Antibody Fv design against a Bacillota flagellar protein

Target, a flagellar protein from Bacillota (possibly a single domain): MLHQQAQKQQGVKLSAHAQKRLQQRDIVLGEADMAKINKAVQQAADKGAKDSLLLYGDMALIASVKNKTVVTAMDGQSMKDHVFTNIDSAVVIK

Starting Fv, numbered sequentially along each chain: VH: QVQLLESGAELARPGASVKLSCKASGYDFALFSMQWVRQRPGQGLEWIGAILPIVDLIRYSQKFKGKATLTADTSSSTASMQLSSLASEDSAVYYCARILQRSGYWGQGTSVTVSS VL: DIQMTQSPSSLSASLGGKVTITCKANQDISDNLAWYQHKPGKGPRLLIYYASNLKSGISSRFSGSGSGRDYSFSISNLEPEDAATYYCLQTYSFPRTFGGGTKLEIK

All structures and binding effects described here are predicted by computation, not measured in a laboratory.

Trial 1. What do VH R102F in CDR-H3 and VL Y92D in CDR-L3 do to the starting design? Result: The pair is predicted to stabilize the complex and enters the parent sequence. VH Arg102 packed only against target Gly48, whereas the flat Phe ring also covers Asp46 and Lys47. VL Asp92 keeps its backbone hydrogen bond to target Lys50 and replaces Tyr packing with a salt bridge. Either change could account for the gain.

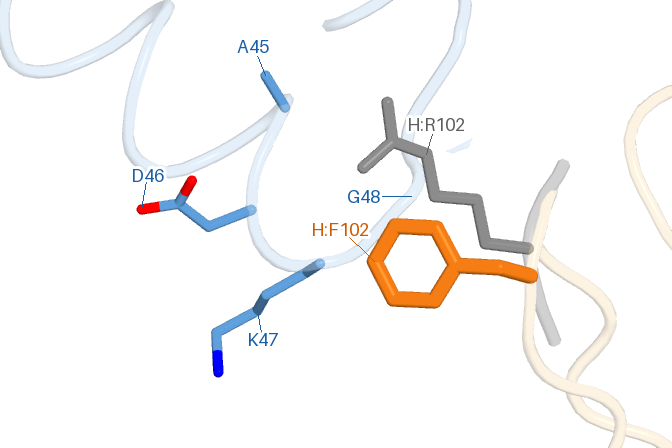
VH R102F beside target Asp46, Lys47 and Gly48, with the old side chain gray, the new one orange and target residues blue. Each close-up shows one of several predicted models, with close polar atoms joined by dashes; a bond that most other predictions lack is treated as absent in the text.

Trial 2. How does the parent sequence respond to VH L52F, V55Y and S103R? Result: The modelled interaction gets much weaker, and the changes are dropped. No reliable binding arrangement emerges. In CDR-H2, Leu52 and Val55 lay against target strand residues Ser89 and Leu53, where aromatic rings may be too bulky. VH Ser103 had no consistent contact.

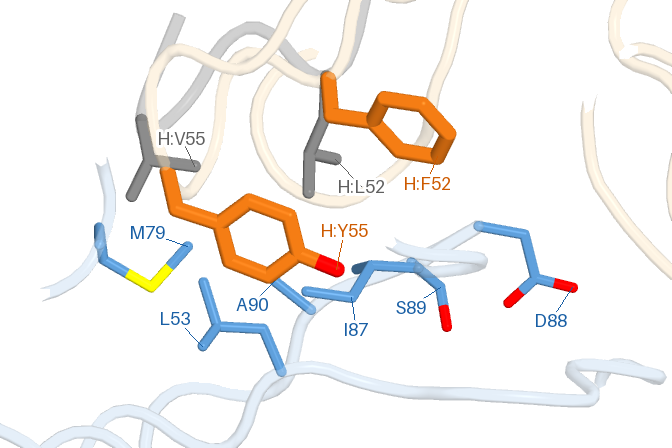
VH V55Y and L52F, overlaid on the parent's pose, near target Leu53, Ser89 and Ala90.

Trial 3. What follows from VH I54L with VL S30W and P95Y? Result: This set is predicted to destabilize the complex greatly and is discarded. The Fv cannot be placed with confidence. VH Ile54 packed against target Leu55, and the backbone of VL Ser30 bonded to target Lys66. VL Pro95 made no steady contact but may shape CDR-L3.

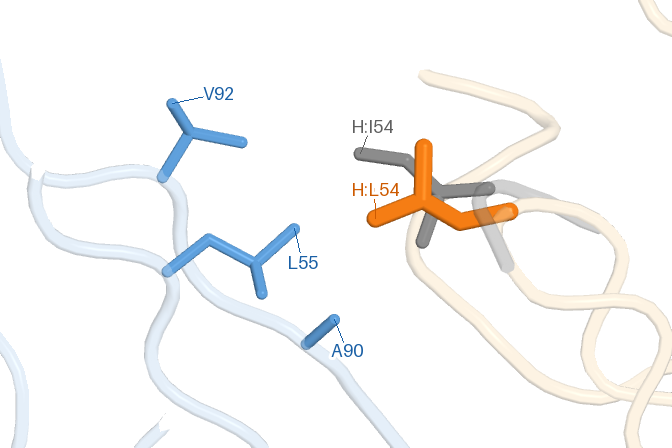
VH I54L near target Leu55, Ala90 and Val92.

Trial 4. What happens with VH L100G and VL D92N? Result: The modelled interaction weakens sharply, so the parent sequence stands. Without a side chain, VH Gly100 scarcely reaches target Asp88, which Leu packed against. Neutral VL Asn92 hydrogen-bonds to target Lys50 and Asn86 but cannot form the salt bridge. A new salt bridge from VL Arg96 to target Asp88 apparently fails to compensate.

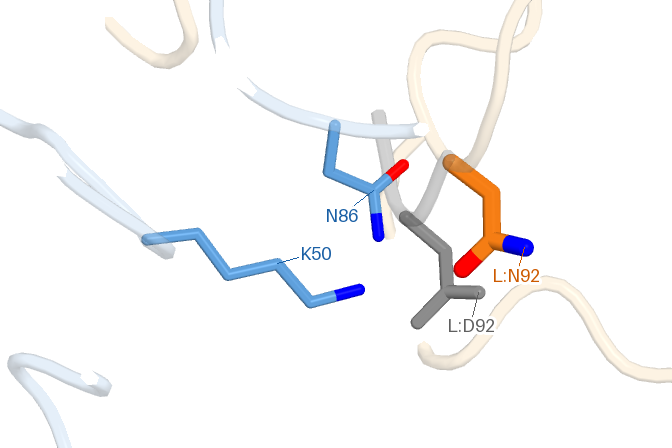
VL D92N with target Lys50 and Asn86.

Trial 5. How do VH S33G and VL N32T, both in first CDR loops, affect binding? Result: The modelled interaction is essentially unchanged, and neither is carried forward. VH Gly33 loses packing against target Asp88 but keeps the bond between their backbones, which needs no side chain. VL Thr32 rests against target Lys50 as Asn did.

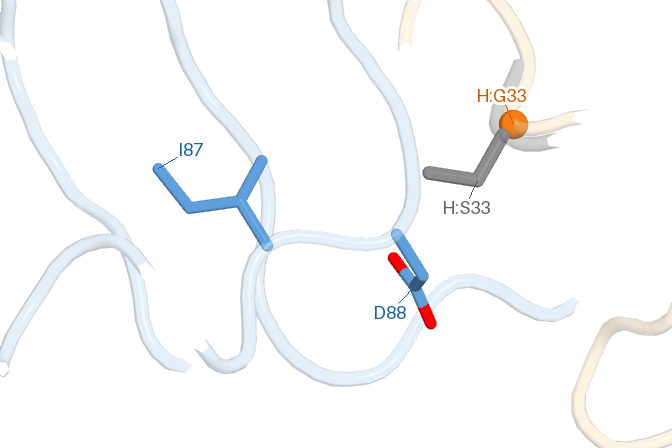
VH S33G beside target Ile87 and Asp88.

Trial 6. What is the effect of VH L52R and I54T with VL N32H? Result: A large destabilization of the complex is predicted, and the set is rejected. The Fv has no dependable placement. Charged Arg and polar Thr probably suit the strand surface at target Ser89 and Leu55 less well than the hydrocarbon side chains they replace. VL position 32, beside target Lys50, may also contribute.

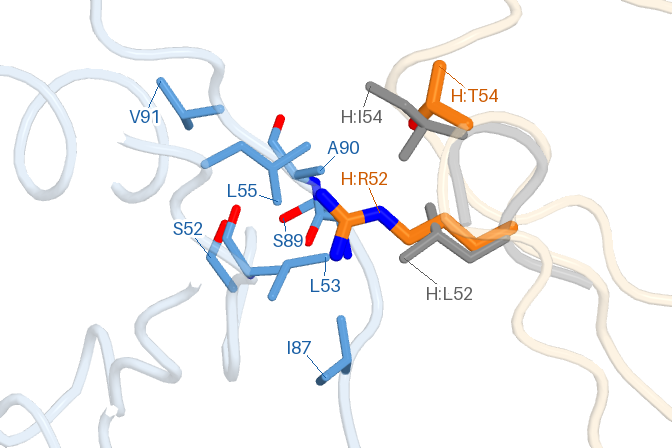
VH L52R and I54T, overlaid on the parent's pose, near target Leu53, Leu55 and Ser89.

Trial 7. How does the design fare with VH L100V plus VL D92I and F94W? Result: The modelled interaction becomes far weaker, and the parent sequence is kept. VH Val100 still packs against target Asp88, but nonpolar VL Ile92 loses both bonds to target Lys50. VL Trp94 bonds to the backbone of target Thr85, giving up Phe's hold on Asn86. The Fv shifts, and VH contacts with target Lys47, Ile87 and Ser89 are lost.

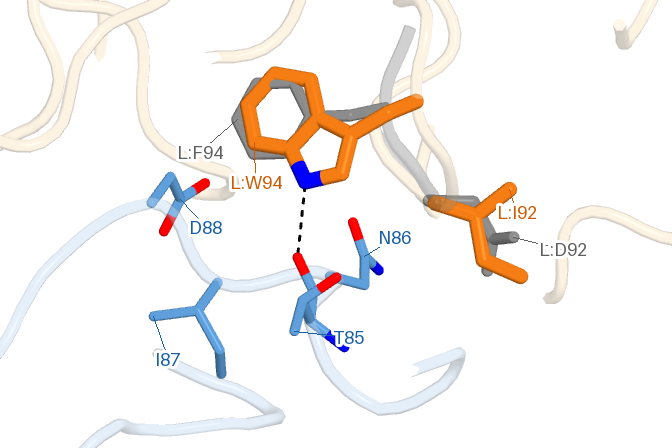
VL F94W and D92I, with the old binder overlaid on the new pose, near target Thr85, Asn86 and Asp88.

Trial 8. What comes of VH V55A and L100F with VL P95T? Result: They are predicted to destabilize the complex severely and are not retained. No trustworthy arrangement is found. VH Ala55 may be too short to reach target Leu53, VH Phe100 may crowd target Asp88, or losing the rigid proline may loosen CDR-L3.

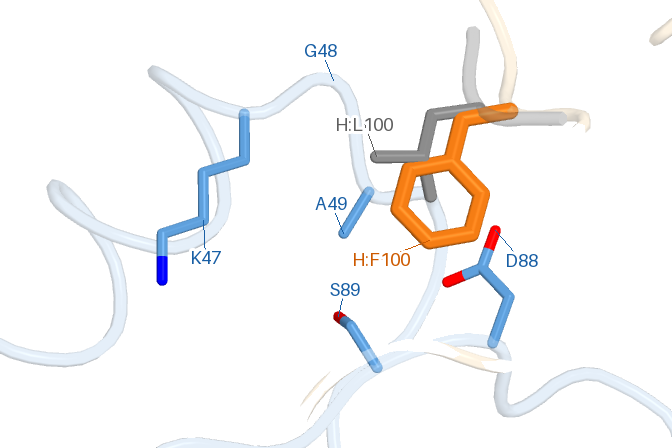
VH L100F near target Lys47, Gly48 and Asp88.

Trial 9. What do VH R59S and S103T do together with VL S30D? Result: The modelled interaction gets stronger, and all three join the parent sequence. VL Asp30 keeps the backbone bond to target Lys66 and adds a salt bridge, a plausible source of the gain. That may outweigh the loss of VH Arg59's hydrogen bonds to the backbone of target Thr85 and Ile87. VH Thr103, like Ser, makes no steady contact. Elsewhere, VH Val55 gains packing against target Leu55.

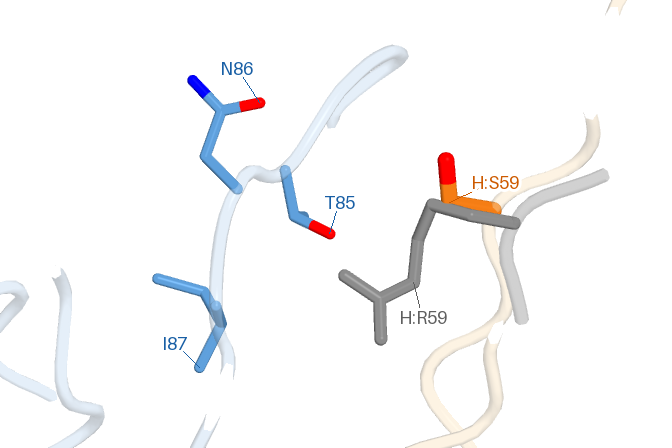
VH R59S beside target Thr85, Asn86 and Ile87.

Trial 10. How do VH S59H and VL T91L compare with the parent sequence? Result: They are predicted to destabilize the complex and are left out. Before and after, VH position 59 only grazes target Thr85, and VL position 91 only grazes target Lys50. The effect may be indirect, since VH Val55 loses target Leu55 and VL Phe94 trades target Ile87 for Asp88.

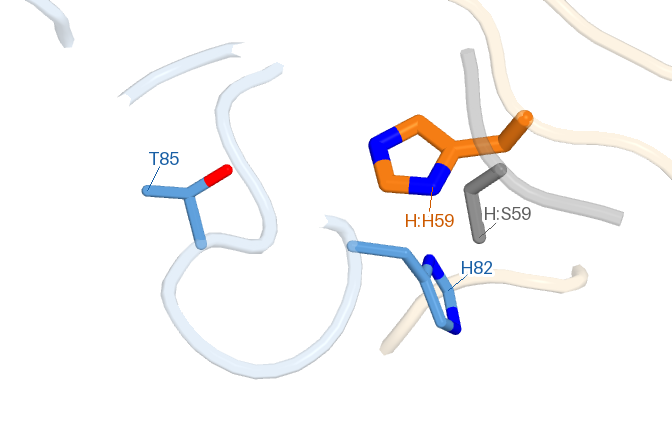
VH S59H near target His82 and Thr85.

Trial 11. What happens when VH L57F accompanies VL D30A and F94L? Result: The modelled interaction is much weaker, and none is adopted. VH Phe57 extends its packing from target Ile87 to Met79 and Phe84. However, VL Ala30 forfeits the salt bridge to target Lys66, and the smaller VL Leu94 no longer reaches target Ile87. These losses seem to outweigh the added hydrophobic contact.

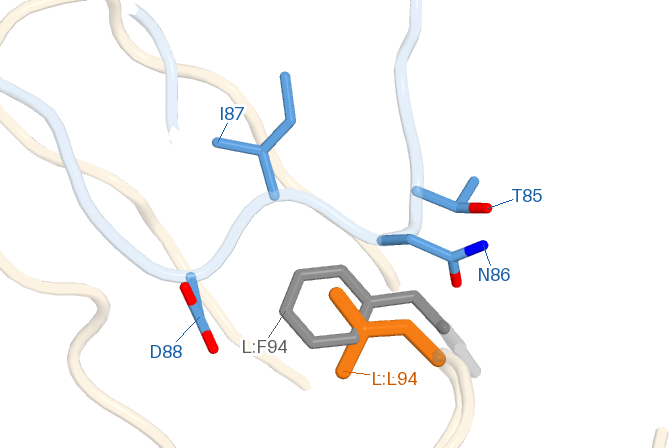
VL F94L beside target Thr85, Asn86 and Ile87.

Trial 12. What if VH S59R and F102R and VL D92Y restore three starting residues? Result: The reversal is predicted to destabilize the complex strongly, so the parent sequence stays. VH Arg59 packs against target Thr85 without regaining its hydrogen bonds. VH Arg102 keeps target Gly48 but loses Asp46 and Lys47, and VL Tyr92 cannot pair with the charge of target Lys50. This agrees with trial 1, again without separating the changes.

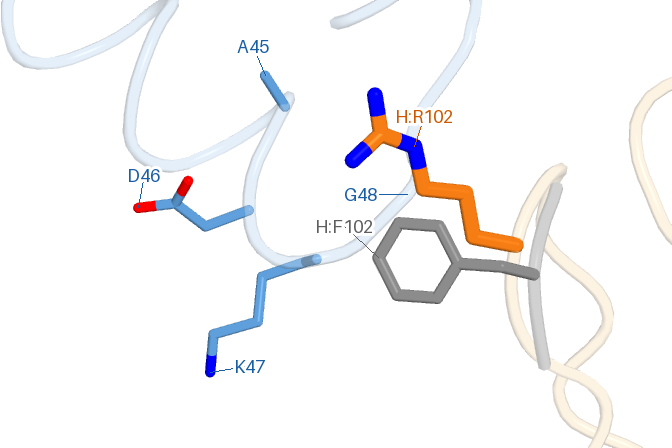
VH F102R beside target Asp46, Lys47 and Gly48.

Trial 13. What is the outcome of VL N32T, F94Y and R96Y? Result: The trio is predicted to stabilize the complex and becomes part of the parent sequence. VL Tyr94 keeps Phe's contacts with target Thr85 and Asn86 and gains a backbone bond with Thr85. Its hydroxyl bonds to the backbone of target Ile87 in place of packing, which suits a loop with accessible peptide groups. This is the likeliest explanation, as VL Thr32 still packs against target Lys50 and VL Tyr96, like Arg, hardly meets target Asp88.

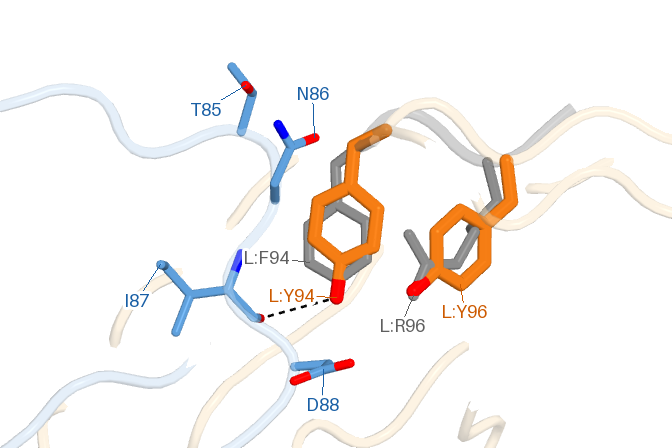
VL F94Y and R96Y along target Thr85, Asn86, Ile87 and Asp88.

Trial 14. How do VL T91L, D92Y and Y96R, all in CDR-L3, affect the complex? Result: The modelled interaction weakens greatly, and the changes are set aside. VL positions 91 and 96 remain marginal to target Lys50 and Asp88, respectively. VL Tyr92 keeps the backbone bond and packs against target Lys50, but packing appears a poor substitute for the salt bridge.

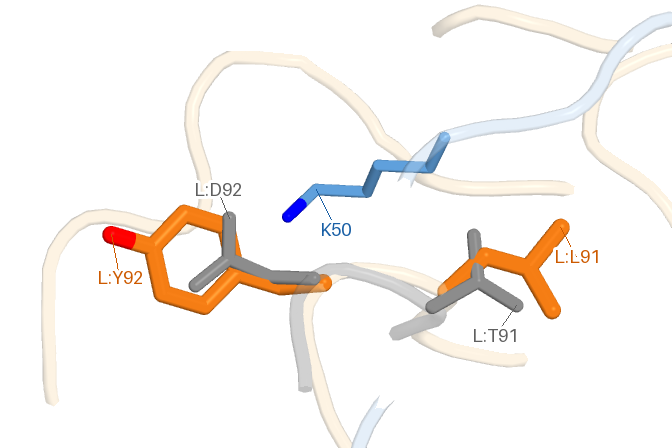
VL D92Y and T91L beside target Lys50.

Trial 15. What do VH L31F and L100F bring alongside VL Y94V? Result: They are predicted to destabilize the complex heavily and go no further. The Fv's position becomes uncertain. Rings may fit poorly where VH Leu31 met target Ala90 and VH Leu100 met target Gly48 and Asp88. VL Val94 also lacks the hydroxyl that bonded to target Ile87.

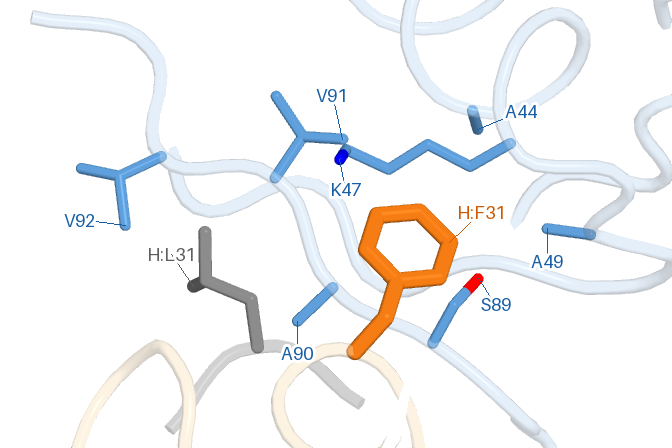
VH L31F near target Lys47, Ser89 and Ala90.

Trial 16. What follows from VH L52G and VL D92L? Result: The modelled interaction gets far weaker, leaving the parent sequence in place. No convincing arrangement remains. Gly removes the VH side chain that packed against target Leu53, Ser89 and Ala90, while Leu removes the VL charge facing target Lys50. Either loss could be responsible.

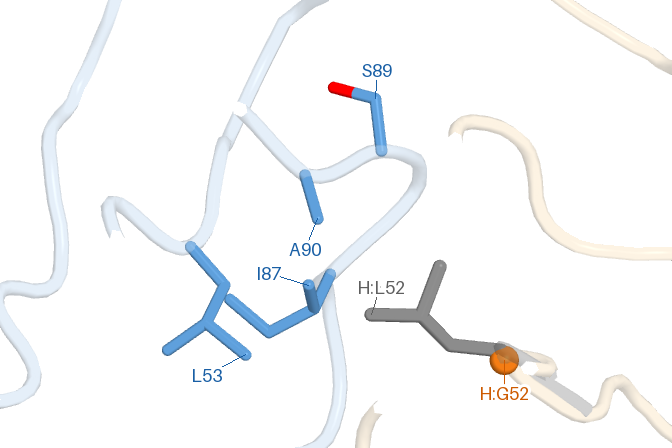
VH L52G, overlaid on the parent's pose, near target Leu53, Ser89 and Ala90.

Trial 17. How do VH V55I and L100N with VL S93M turn out? Result: A large destabilization is predicted, and the set is not kept. VH Ile55 holds target Leu53 and Met79 but loses Leu55. VH Asn100 keeps its packing and bonds to the backbone of target Lys47, yet VH Leu52 loses target Ala90 and VH Phe102 loses Lys47. VL Met93, like Ser, only brushes target Asn86. These modest differences do not fully explain so large an effect.

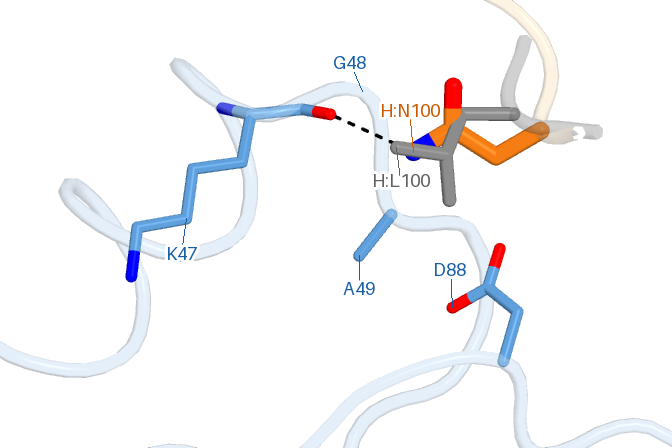
VH L100N near target Lys47, Gly48 and Asp88.

The best design is the one from trial 13, with a confidently modelled interface and a predicted interaction far stronger than at the start. It carries VH R59S, R102F and S103T and VL S30D, N32T, Y92D, F94Y and R96Y.

Final sequence: VH: QVQLLESGAELARPGASVKLSCKASGYDFALFSMQWVRQRPGQGLEWIGAILPIVDLISYSQKFKGKATLTADTSSSTASMQLSSLASEDSAVYYCARILQFTGYWGQGTSVTVSS VL: DIQMTQSPSSLSASLGGKVTITCKANQDIDDTLAWYQHKPGKGPRLLIYYASNLKSGISSRFSGSGSGRDYSFSISNLEPEDAATYYCLQTDSYPYTFGGGTKLEIK

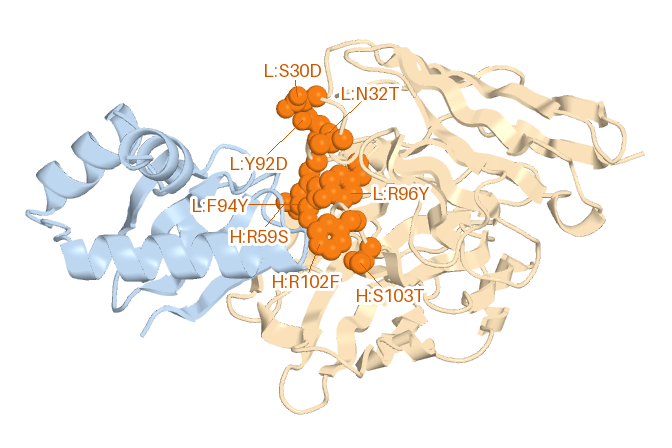
The whole final complex, with the target pale blue, the binder pale orange and side chains that differ from the start as orange spheres.

Because changes always came in groups, preferences at single positions are inferences. The predictions favor acidic side chains facing the target's lysines: VL Asp92 at Lys50 and VL Asp30 at Lys66. They also favor aromatic VH Phe102 over target Asp46 to Gly48, and VL Tyr94, which both packs and hydrogen-bonds along target Thr85 to Ile87.

Aliphatic VH Leu52, Ile54, Val55 and Leu57 suit the largely hydrophobic surface of target Leu53, Leu55, Met79, Phe84, Ile87 and Ala90, while VH Leu100 fits against target Gly48 and Asp88. Backbone bonds from VH Leu31, Ser33 and Gln101 to target Ala90, Asp88 and Gly48 also support the interface.

The predictions argue against removing either acidic VL residue, or changing the size, shape or polarity of VH positions 52, 54, 55 and 100. Every variant that did so gives a much weaker modelled interaction, even when it adds contacts elsewhere.